# Nanobody edits against ribosomal RNA large subunit methyltransferase H

The target was ribosomal RNA large subunit methyltransferase H from Bacillota.

Target sequence: MKIKLITVGKLKEDYLRKGVDYYIKQLKKSYEVEVIELLDEKTPDTRSSKQEERIKSLEGERILSKVAPEDYVITLEIDGKKLDSEGFRSLMTSSLGDKKSVAFVIGGSLGISREVSKRSDYKLSFSDMTFPHQLMKLILLEQLSKARA

Starting nanobody, numbered sequentially rather than by an antibody scheme: QLQLQESGPGLVKPSETLSLTCTVSGGSVGDSDYAWGWIRQPPGKGLEWIGHILYNGYARYNPSLENRVTISVDTSKNQFSLKLSSVTAADTAVYYCARTDVEYLSDDGLNFDYRGQGTLVTVSS

The two are predicted to dock like this:
């Protein structure tokens, strides 16, 4: 199974970069891993709902450019299905065991576009709490590393 | 060296469909790093983005034209195409094909890094 990790924005903190690199290294012991970090749009301090949708749409198009037709797409969304760690392990080992390519998508600070959400085959949520998207990348990789067994 | 070459009829009758093809050489329309687009310039006016397509078939169009526009990609021929239906005299323009790095896509669609020479299409009876 190939795992494609598509994220928007670059990691700004060294500890996040080091943590992400550690878990990518662990995950590569069990999977082929491709990491794709995409450019985010600059977010003005004051913005309308229309400006937010435009930002999400541009970021969403960049995400979609990296999604192949054969990819099984998992988006991280607040309103997605909630799983505990065992549920996520079962998703990866049992429900997705026959997939050749799985793409995990984490949007930018404003979330993902409607077009990306429509492409999603599975909408995943780790919590009702709001986390920074850069920290969500670390959390996802830690959970994937535990699920690879 | 990347080259983009427009081809198609230079004269189209009103209400008919304008159809153009862009042939790409020195690069690949299958490259996921790029969007393959159409822009036009009506006489005496600025550039207008029509739309673009990704290697996987995902297309985005200028909202003012989206009801009349289809962009297609053919990776086997290394080509992409434009169809604009129900044309009027207002659609008379020089039409260009263009490539844009997906990291630099913009709302106005004009952040392309390469453009063809252009082809004049006149809509007339």
């Amino acid at each position: 199974m190939k795992i494609k990790l598509i994220t928007v924005g670059k990691l700004k903190e060294d500890y996040l970069r080091k943590g992400v690199d550690y878990y990518i290294k662990q995950l590569k012991k069990s999977y082929e891993v491709e990491v794709i970090e995409l450019l985010d749009e600059k977010t003005p301090d004051t913005r309308s709902s229309k400006q937010e949708e435009r930002i999400k749409s541009l970021e969403g198009e960049r995400i979609l450019s990296k999604v192949a037709p054969e990819d099984y797409v998992i988006t991280l969304e607040i309103d997605g299905k909630k799983l505990d760690s065992e549920g996520f392990r079962s998703l990866m080992t049992s429900s997705l065991g026959d997939k050749k390519s799985v793409a995990f998508v984490i949007g930018g600070s404003l979330g993902i576009s409607r077009e990306v959400s429509k492409r999603s085959d599975y909408k995943l949520s780790f919590s009702d709490m709001t986390f920074p998207h850069q920290l969500m990348k670390l959390i996802l990789l830690e959970q994937l590393s535990k699920a690879r067994a | 060296q990347l080259q983009l070459q427009e081809s198609g009829p230079g004269l189209v009758k009103p209400s008919e469909t304008l159809s153009l093809t862009c042939t790409v050489s020195g690069g690949s329309v299958g490259d996921s790093d790029y969007a393959w687009g159409w822009i036009r310039q009506p006489p005496g006016k600025g550039l207008e983005w029509i739309g673009h397509i990704l290697y996987n078939g995902y297309a985005r169009y200028n909202p003012s034209l989206e009801n009349r526009v289809t962009i297609s990609v053919d990776t086997s021929k290394n080509q992409f195409s434009l169809k604009l239906s129900s044309v009027t005299a207002a659609d008379t323009a020089v039409y260009y094909c263009a490539r844009t790095d997906v990291e630099y896509l913009s709302d106005d669609g004009l952040n392309f890094d390469y453009r063809g020479q252009g082809t004049l299409v006149t809509v007339s009876s």

All structures and outcomes here were computed, and none came from an assay.

## S32D + L105F

S32D + L105F made predicted binding about the same as that of the starting design, which remained the reference. In CDR1, Asp32 kept the backbone hydrogen bond from Ser32 to target Lys66 and added packing and a salt bridge with that lysine. In CDR3, Phe105 rested against target Glu61, as Leu105 had. The added contacts brought no evident net gain.

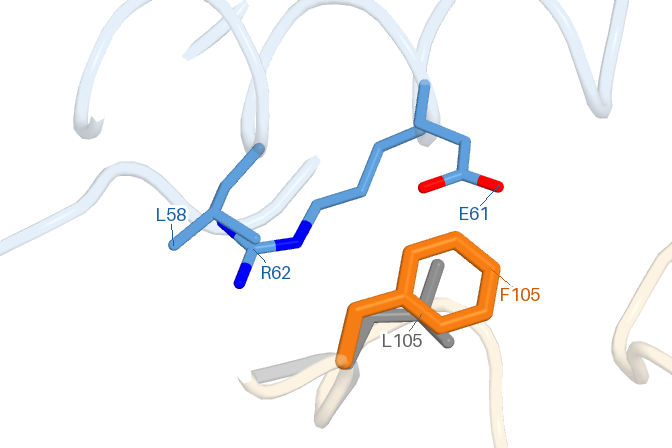
L105F, with the old side chain in gray, the new one in orange and target Leu58, Glu61 and Arg62 in blue. Only one of the repeated predictions is pictured each time, with dashes for its possible hydrogen bonds; the text goes by what most predictions agree on, which may be fewer bonds.

## D107E

Swapped into the reference, D107E did not appreciably alter predicted binding and was not kept. Like Asp107, Glu107 in CDR3 lay against target Arg54 and formed a salt bridge with it, suggesting that either length of acidic side chain could reach. Elsewhere, binder Leu54 gained a contact with target Leu64.

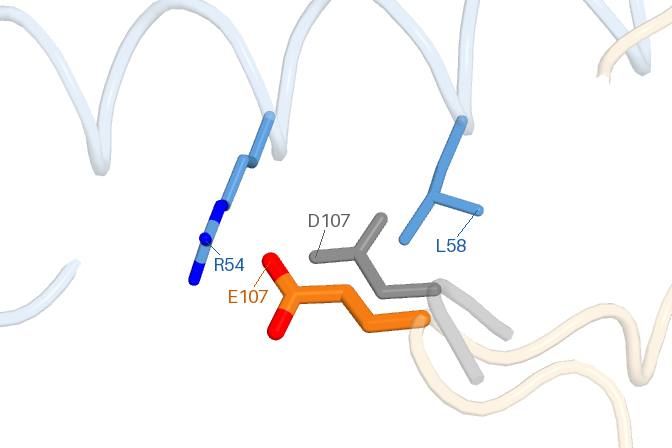
D107E beside target Arg54 and Leu58.

## N56D

The binder bearing N56D underperformed the reference in the predictions and was dropped. Asn56 in CDR2 had hydrogen-bonded to the backbone of target Leu64 and Val67. The variant could not be placed reliably, so its contacts were unknown. Aspartate lacks the amide NH2 of asparagine, and a plausible cost was the loss of a donor for backbone carbonyls.

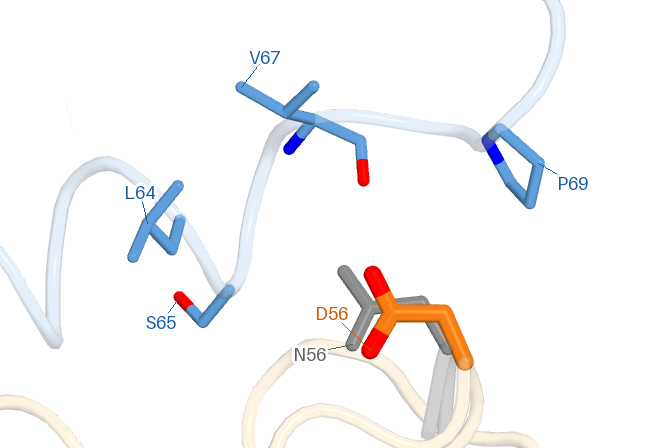
N56D laid onto the earlier design's pose, near target Leu64, Ser65, Val67 and Pro69.

## E103Q

For predicted binding, E103Q was beneficial, and this variant became the reference. Gln103 in CDR3 retained the glutamate's contacts: packing against target Leu38 and Leu39, a hydrogen bond to the Leu39 backbone, and another from its own backbone to target Arg62. Binder Tyr104 also came into contact with Leu39. Removing a negative charge may have suited this strand of the target, which offered leucines, backbone groups and the acidic Glu37.

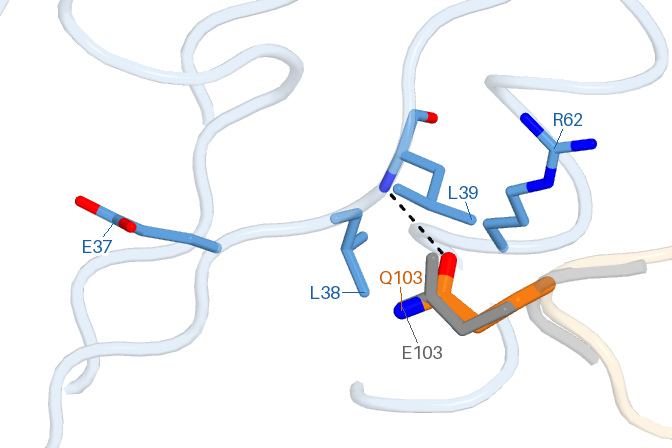
E103Q with target Glu37, Leu38, Leu39 and Arg62.

## Y104R

Variant Y104R was predicted to be affinity-preserving, and the reference stood. Binder Tyr104 had leaned on target Leu39, whereas Arg104 found no lasting partner. That packing contact therefore appeared dispensable here.

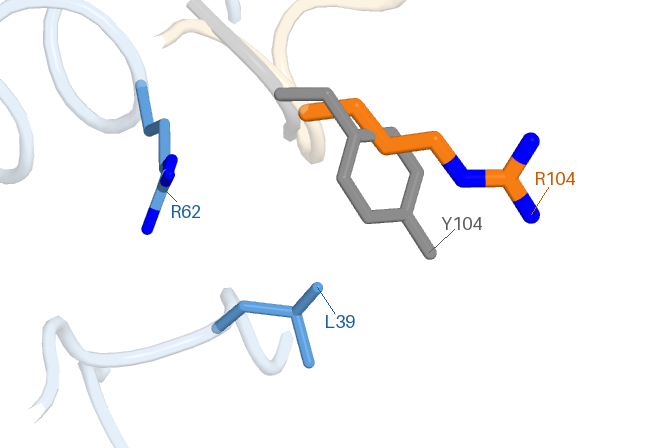
Y104R near target Leu39 and Arg62.

## N56L + Q103D

N56L + Q103D was evaluated for its effect on binding, and the prediction was strongly unfavorable. Neither edit was kept. In the reference, binder Asn56 had bonded to the target backbone at Leu64 and Val67, while binder Gln103 had engaged target Leu38, Leu39 and Arg62. No dependable binding geometry emerged for the variant. A leucine side chain cannot hydrogen-bond, and aspartate is charged and shorter than glutamine, so either edit could have contributed.

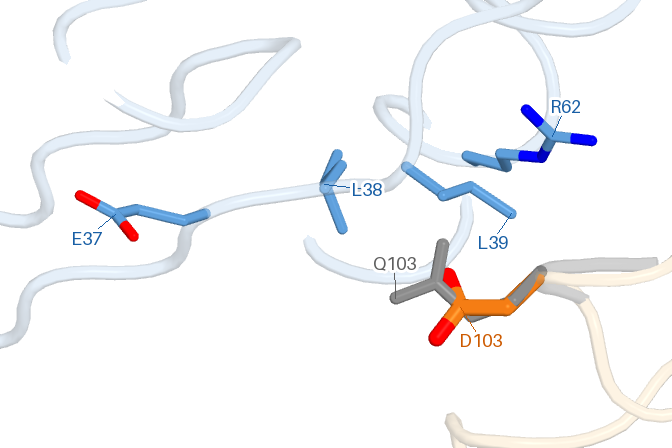
Q103D with target Glu37, Leu38, Leu39 and Arg62.

## L54H

L54H made predicted binding much stronger and joined E103Q in the reference. Leu54 in CDR2 had rested against target Ser65. His54 kept that contact and both packed against and hydrogen-bonded to target Glu61, while binder Val102 gained packing with target Arg62. Histidine probably suited this polar helix face because it offered similar bulk along with a donor for the carboxylate.

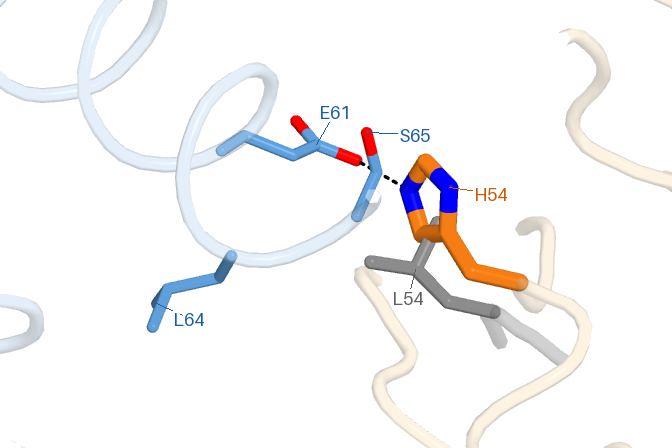
L54H beside target Glu61, Leu64 and Ser65.

## Y104E

Swapped into the reference, Y104E impaired modelled binding and was discarded. Binder Tyr104 had contacted target Leu39, and Glu104 made no persistent contact. Arginine had lost the same packing without penalty in an earlier reference, so contacts alone did not explain the result. Negative charge may have been unwelcome in this part of the loop.

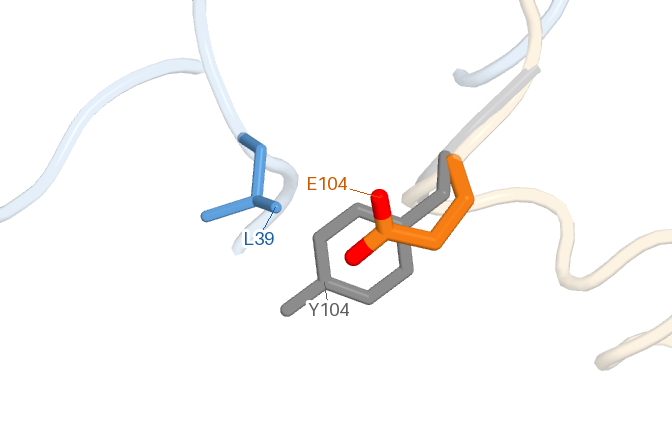
Y104E next to target Leu39.

## Y55G

The binder bearing Y55G fell short of the reference in predicted binding, so Tyr55 stayed. This CDR2 tyrosine had only grazed target Ser65, Lys66, Val67 and Ala68, and Gly55 held no stable contact. Such light contacts explained little. Glycine may instead have loosened the loop between binder His54 and Asn56.

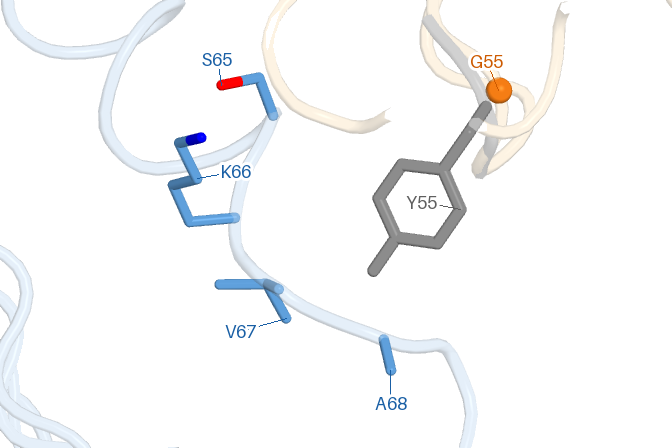
Y55G near target Ser65, Lys66, Val67 and Ala68.

## R60Y + D107Y

For computed binding, R60Y + D107Y was beneficial, and both edits entered the reference. Tyr60 in CDR2 gave up the arginine's salt bridge to target Glu61 but still lay against it, and added packing and a hydrogen bond with target Glu115. Binder Tyr107 likewise lost the salt bridge to target Arg54, stayed against it and reached target Leu58. Binder Tyr58 lost its contact with Glu61. Broader aromatic packing may have outweighed the lost ion pairs, but neither edit was tried alone.

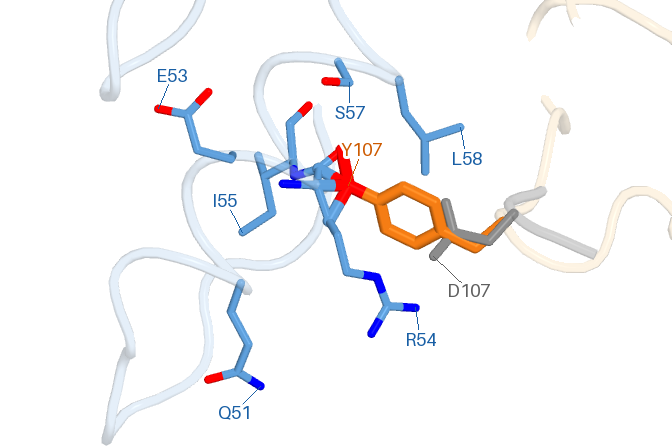
D107Y among target residues including Gln51, Arg54, Ile55 and Leu58.

## Y60W + Q103P

Variant Y60W + Q103P was predicted to be sharply affinity-lowering and was set aside. Binder Trp60 touched target Glu61 and Leu64 but lost the tyrosine's hold on target Glu115. Binder Pro103 kept the backbone bond to target Arg62 but lost the glutamine's packing with target Leu38 and Leu39 and its hydrogen bonds to the target backbone, which by then involved Glu37 as well as Leu39.

Binder Val102 also lost its bond to target Arg62, and binder Tyr104 its contact with target Leu39. Proline may have distorted CDR3, although the effects of the two edits could not be separated.

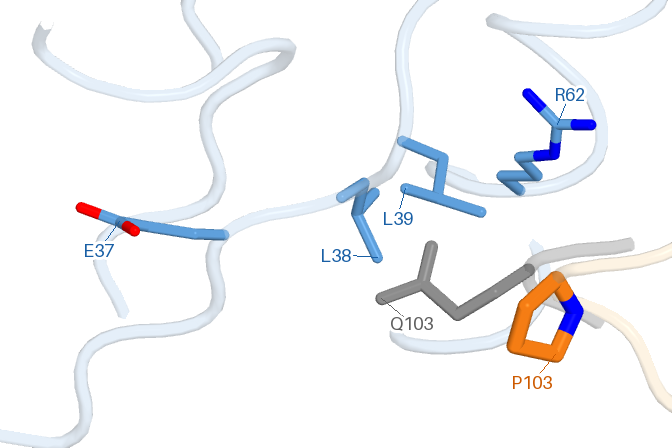
Q103P with target Glu37, Leu38, Leu39 and Arg62.

## Y107E

Y107E was evaluated for binding, and the predicted effect was neutral, so Tyr107 stayed. Binder Glu107 lost the contact with target Leu58, remained against target Arg54 and restored the salt bridge. Ion pairing and aromatic packing seemed roughly interchangeable here.

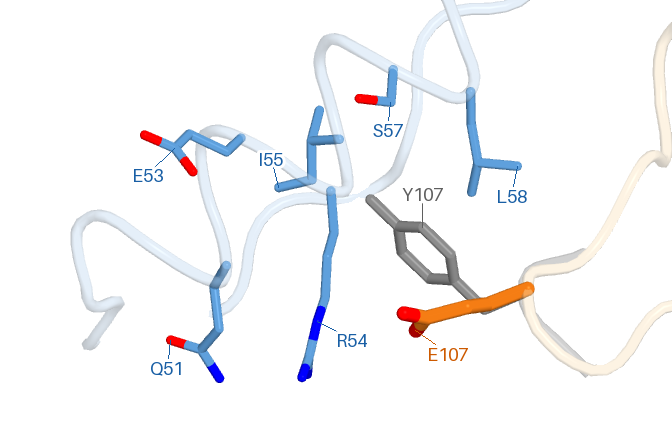
Y107E among target residues including Gln51, Arg54, Ile55 and Leu58.

## Q103D

Q103D made predicted binding weaker and was not adopted. Binder Asp103 retained only packing with target Leu39, losing the contact with target Leu38 and the hydrogen bonds to target Glu37, Leu39 and Arg62. Taken with E103Q, this suggested that the site favored both the reach of glutamine and its neutral amide.

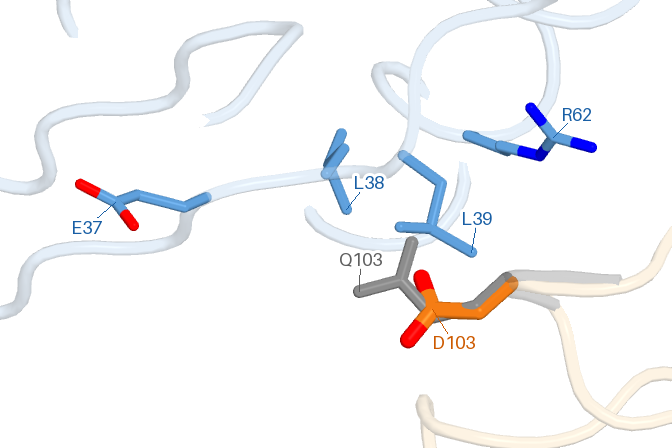
Q103D beside target Glu37, Leu38, Leu39 and Arg62.

## D33Y + L105V

Swapped into the reference, D33Y + L105V severely impaired predicted binding, and both edits were dropped. Asp33 in CDR1 had formed a salt bridge with target Lys66, which Tyr33 merely brushed. Binder Val105 still met target Glu61 but lacked the backbone hydrogen bond that Leu105 had made to target Arg62, and binder Val102 lost its own bond to that arginine. The missing ion pair, a CDR3 shift caused by the beta-branched valine, or both could have been responsible.

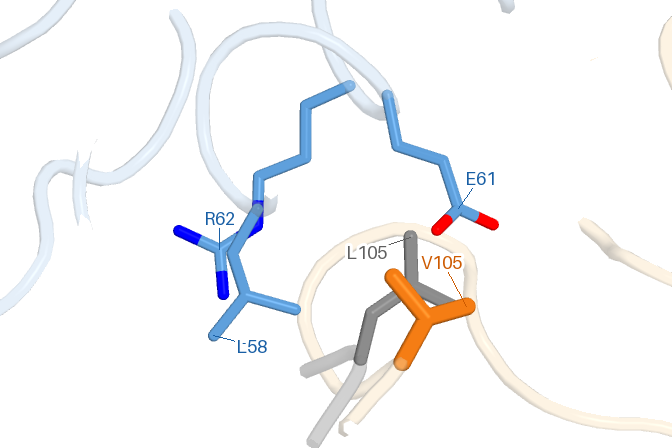
L105V near target Leu58, Glu61 and Arg62.

## D33M

The binder bearing D33M was computed to underperform the reference, which stayed unchanged. The salt bridge from binder Asp33 to target Lys66 gave way to a glancing contact from uncharged Met33. This single edit supported the inference that the ion pair mattered.

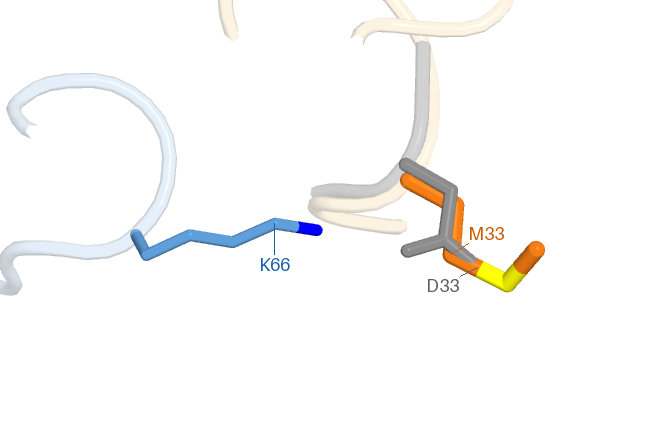
D33M next to target Lys66.

## V102Q

For predicted binding, V102Q was very harmful, and it was not kept. Binder Val102 had sat against target Ser65 while its backbone bonded to target Arg62. The variant's placement was too uncertain to assign contacts. A longer, polar side chain may not have fitted where the compact valine did.

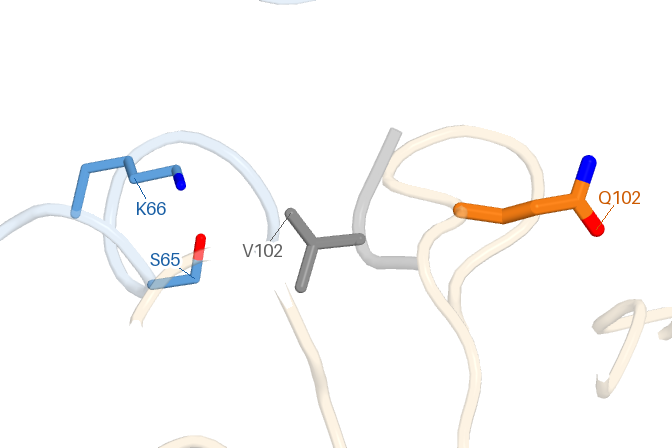
V102Q laid onto the earlier design's pose, near target Ser65 and Lys66.

## Final design: L54H + R60Y + E103Q + D107Y

The best design carried these four edits. It was predicted to bind far better than the starting nanobody, and its interface was modelled with confidence.

Final sequence: QLQLQESGPGLVKPSETLSLTCTVSGGSVGDSDYAWGWIRQPPGKGLEWIGHIHYNGYAYYNPSLENRVTISVDTSKNQFSLKLSSVTAADTAVYYCARTDVQYLSYDGLNFDYRGQGTLVTVSS

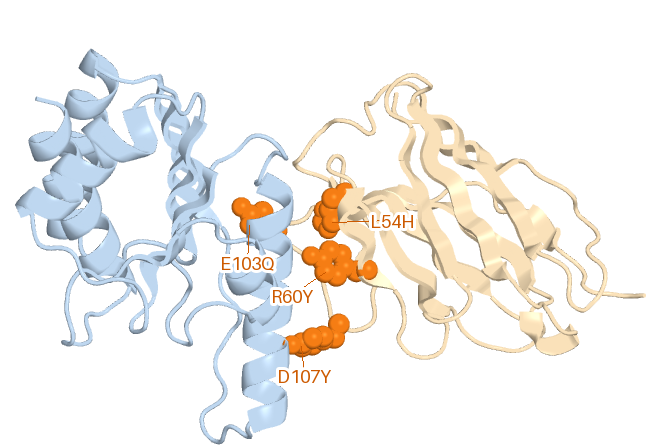
The whole final complex, with the target in pale blue, the binder in pale orange and the side chains that differ from the start as orange spheres.

## What the predictions favored

The predictions favored a binder that met the target helix bearing Glu61, Arg62, Ser65 and Lys66 with complementary polar groups. Binder His54, the clearest single-edit gain, joined the unedited His52 in hydrogen-bonding to target Glu61. An acidic residue at binder position 33 paired with target Lys66, and the CDR3 backbone at positions 102, 103 and 105 held target Arg62, with compact valine preferred over glutamine at 102. Where the target offered its backbone, neutral amides did best, namely binder Asn56 and Gln103.

Tyrosines at binder positions 60 and 107 were favored as a pair, reaching target Glu115 and Leu58 respectively, though glutamate served about as well at 107. On the binder, the predictions argued against acidic side chains at 56, 103 and 104, loss of the charge at 33, and glycine at 55. They also disfavored the combinations containing Pro103 or Val105, both of which cost CDR3 some of its backbone bonding to target Arg62.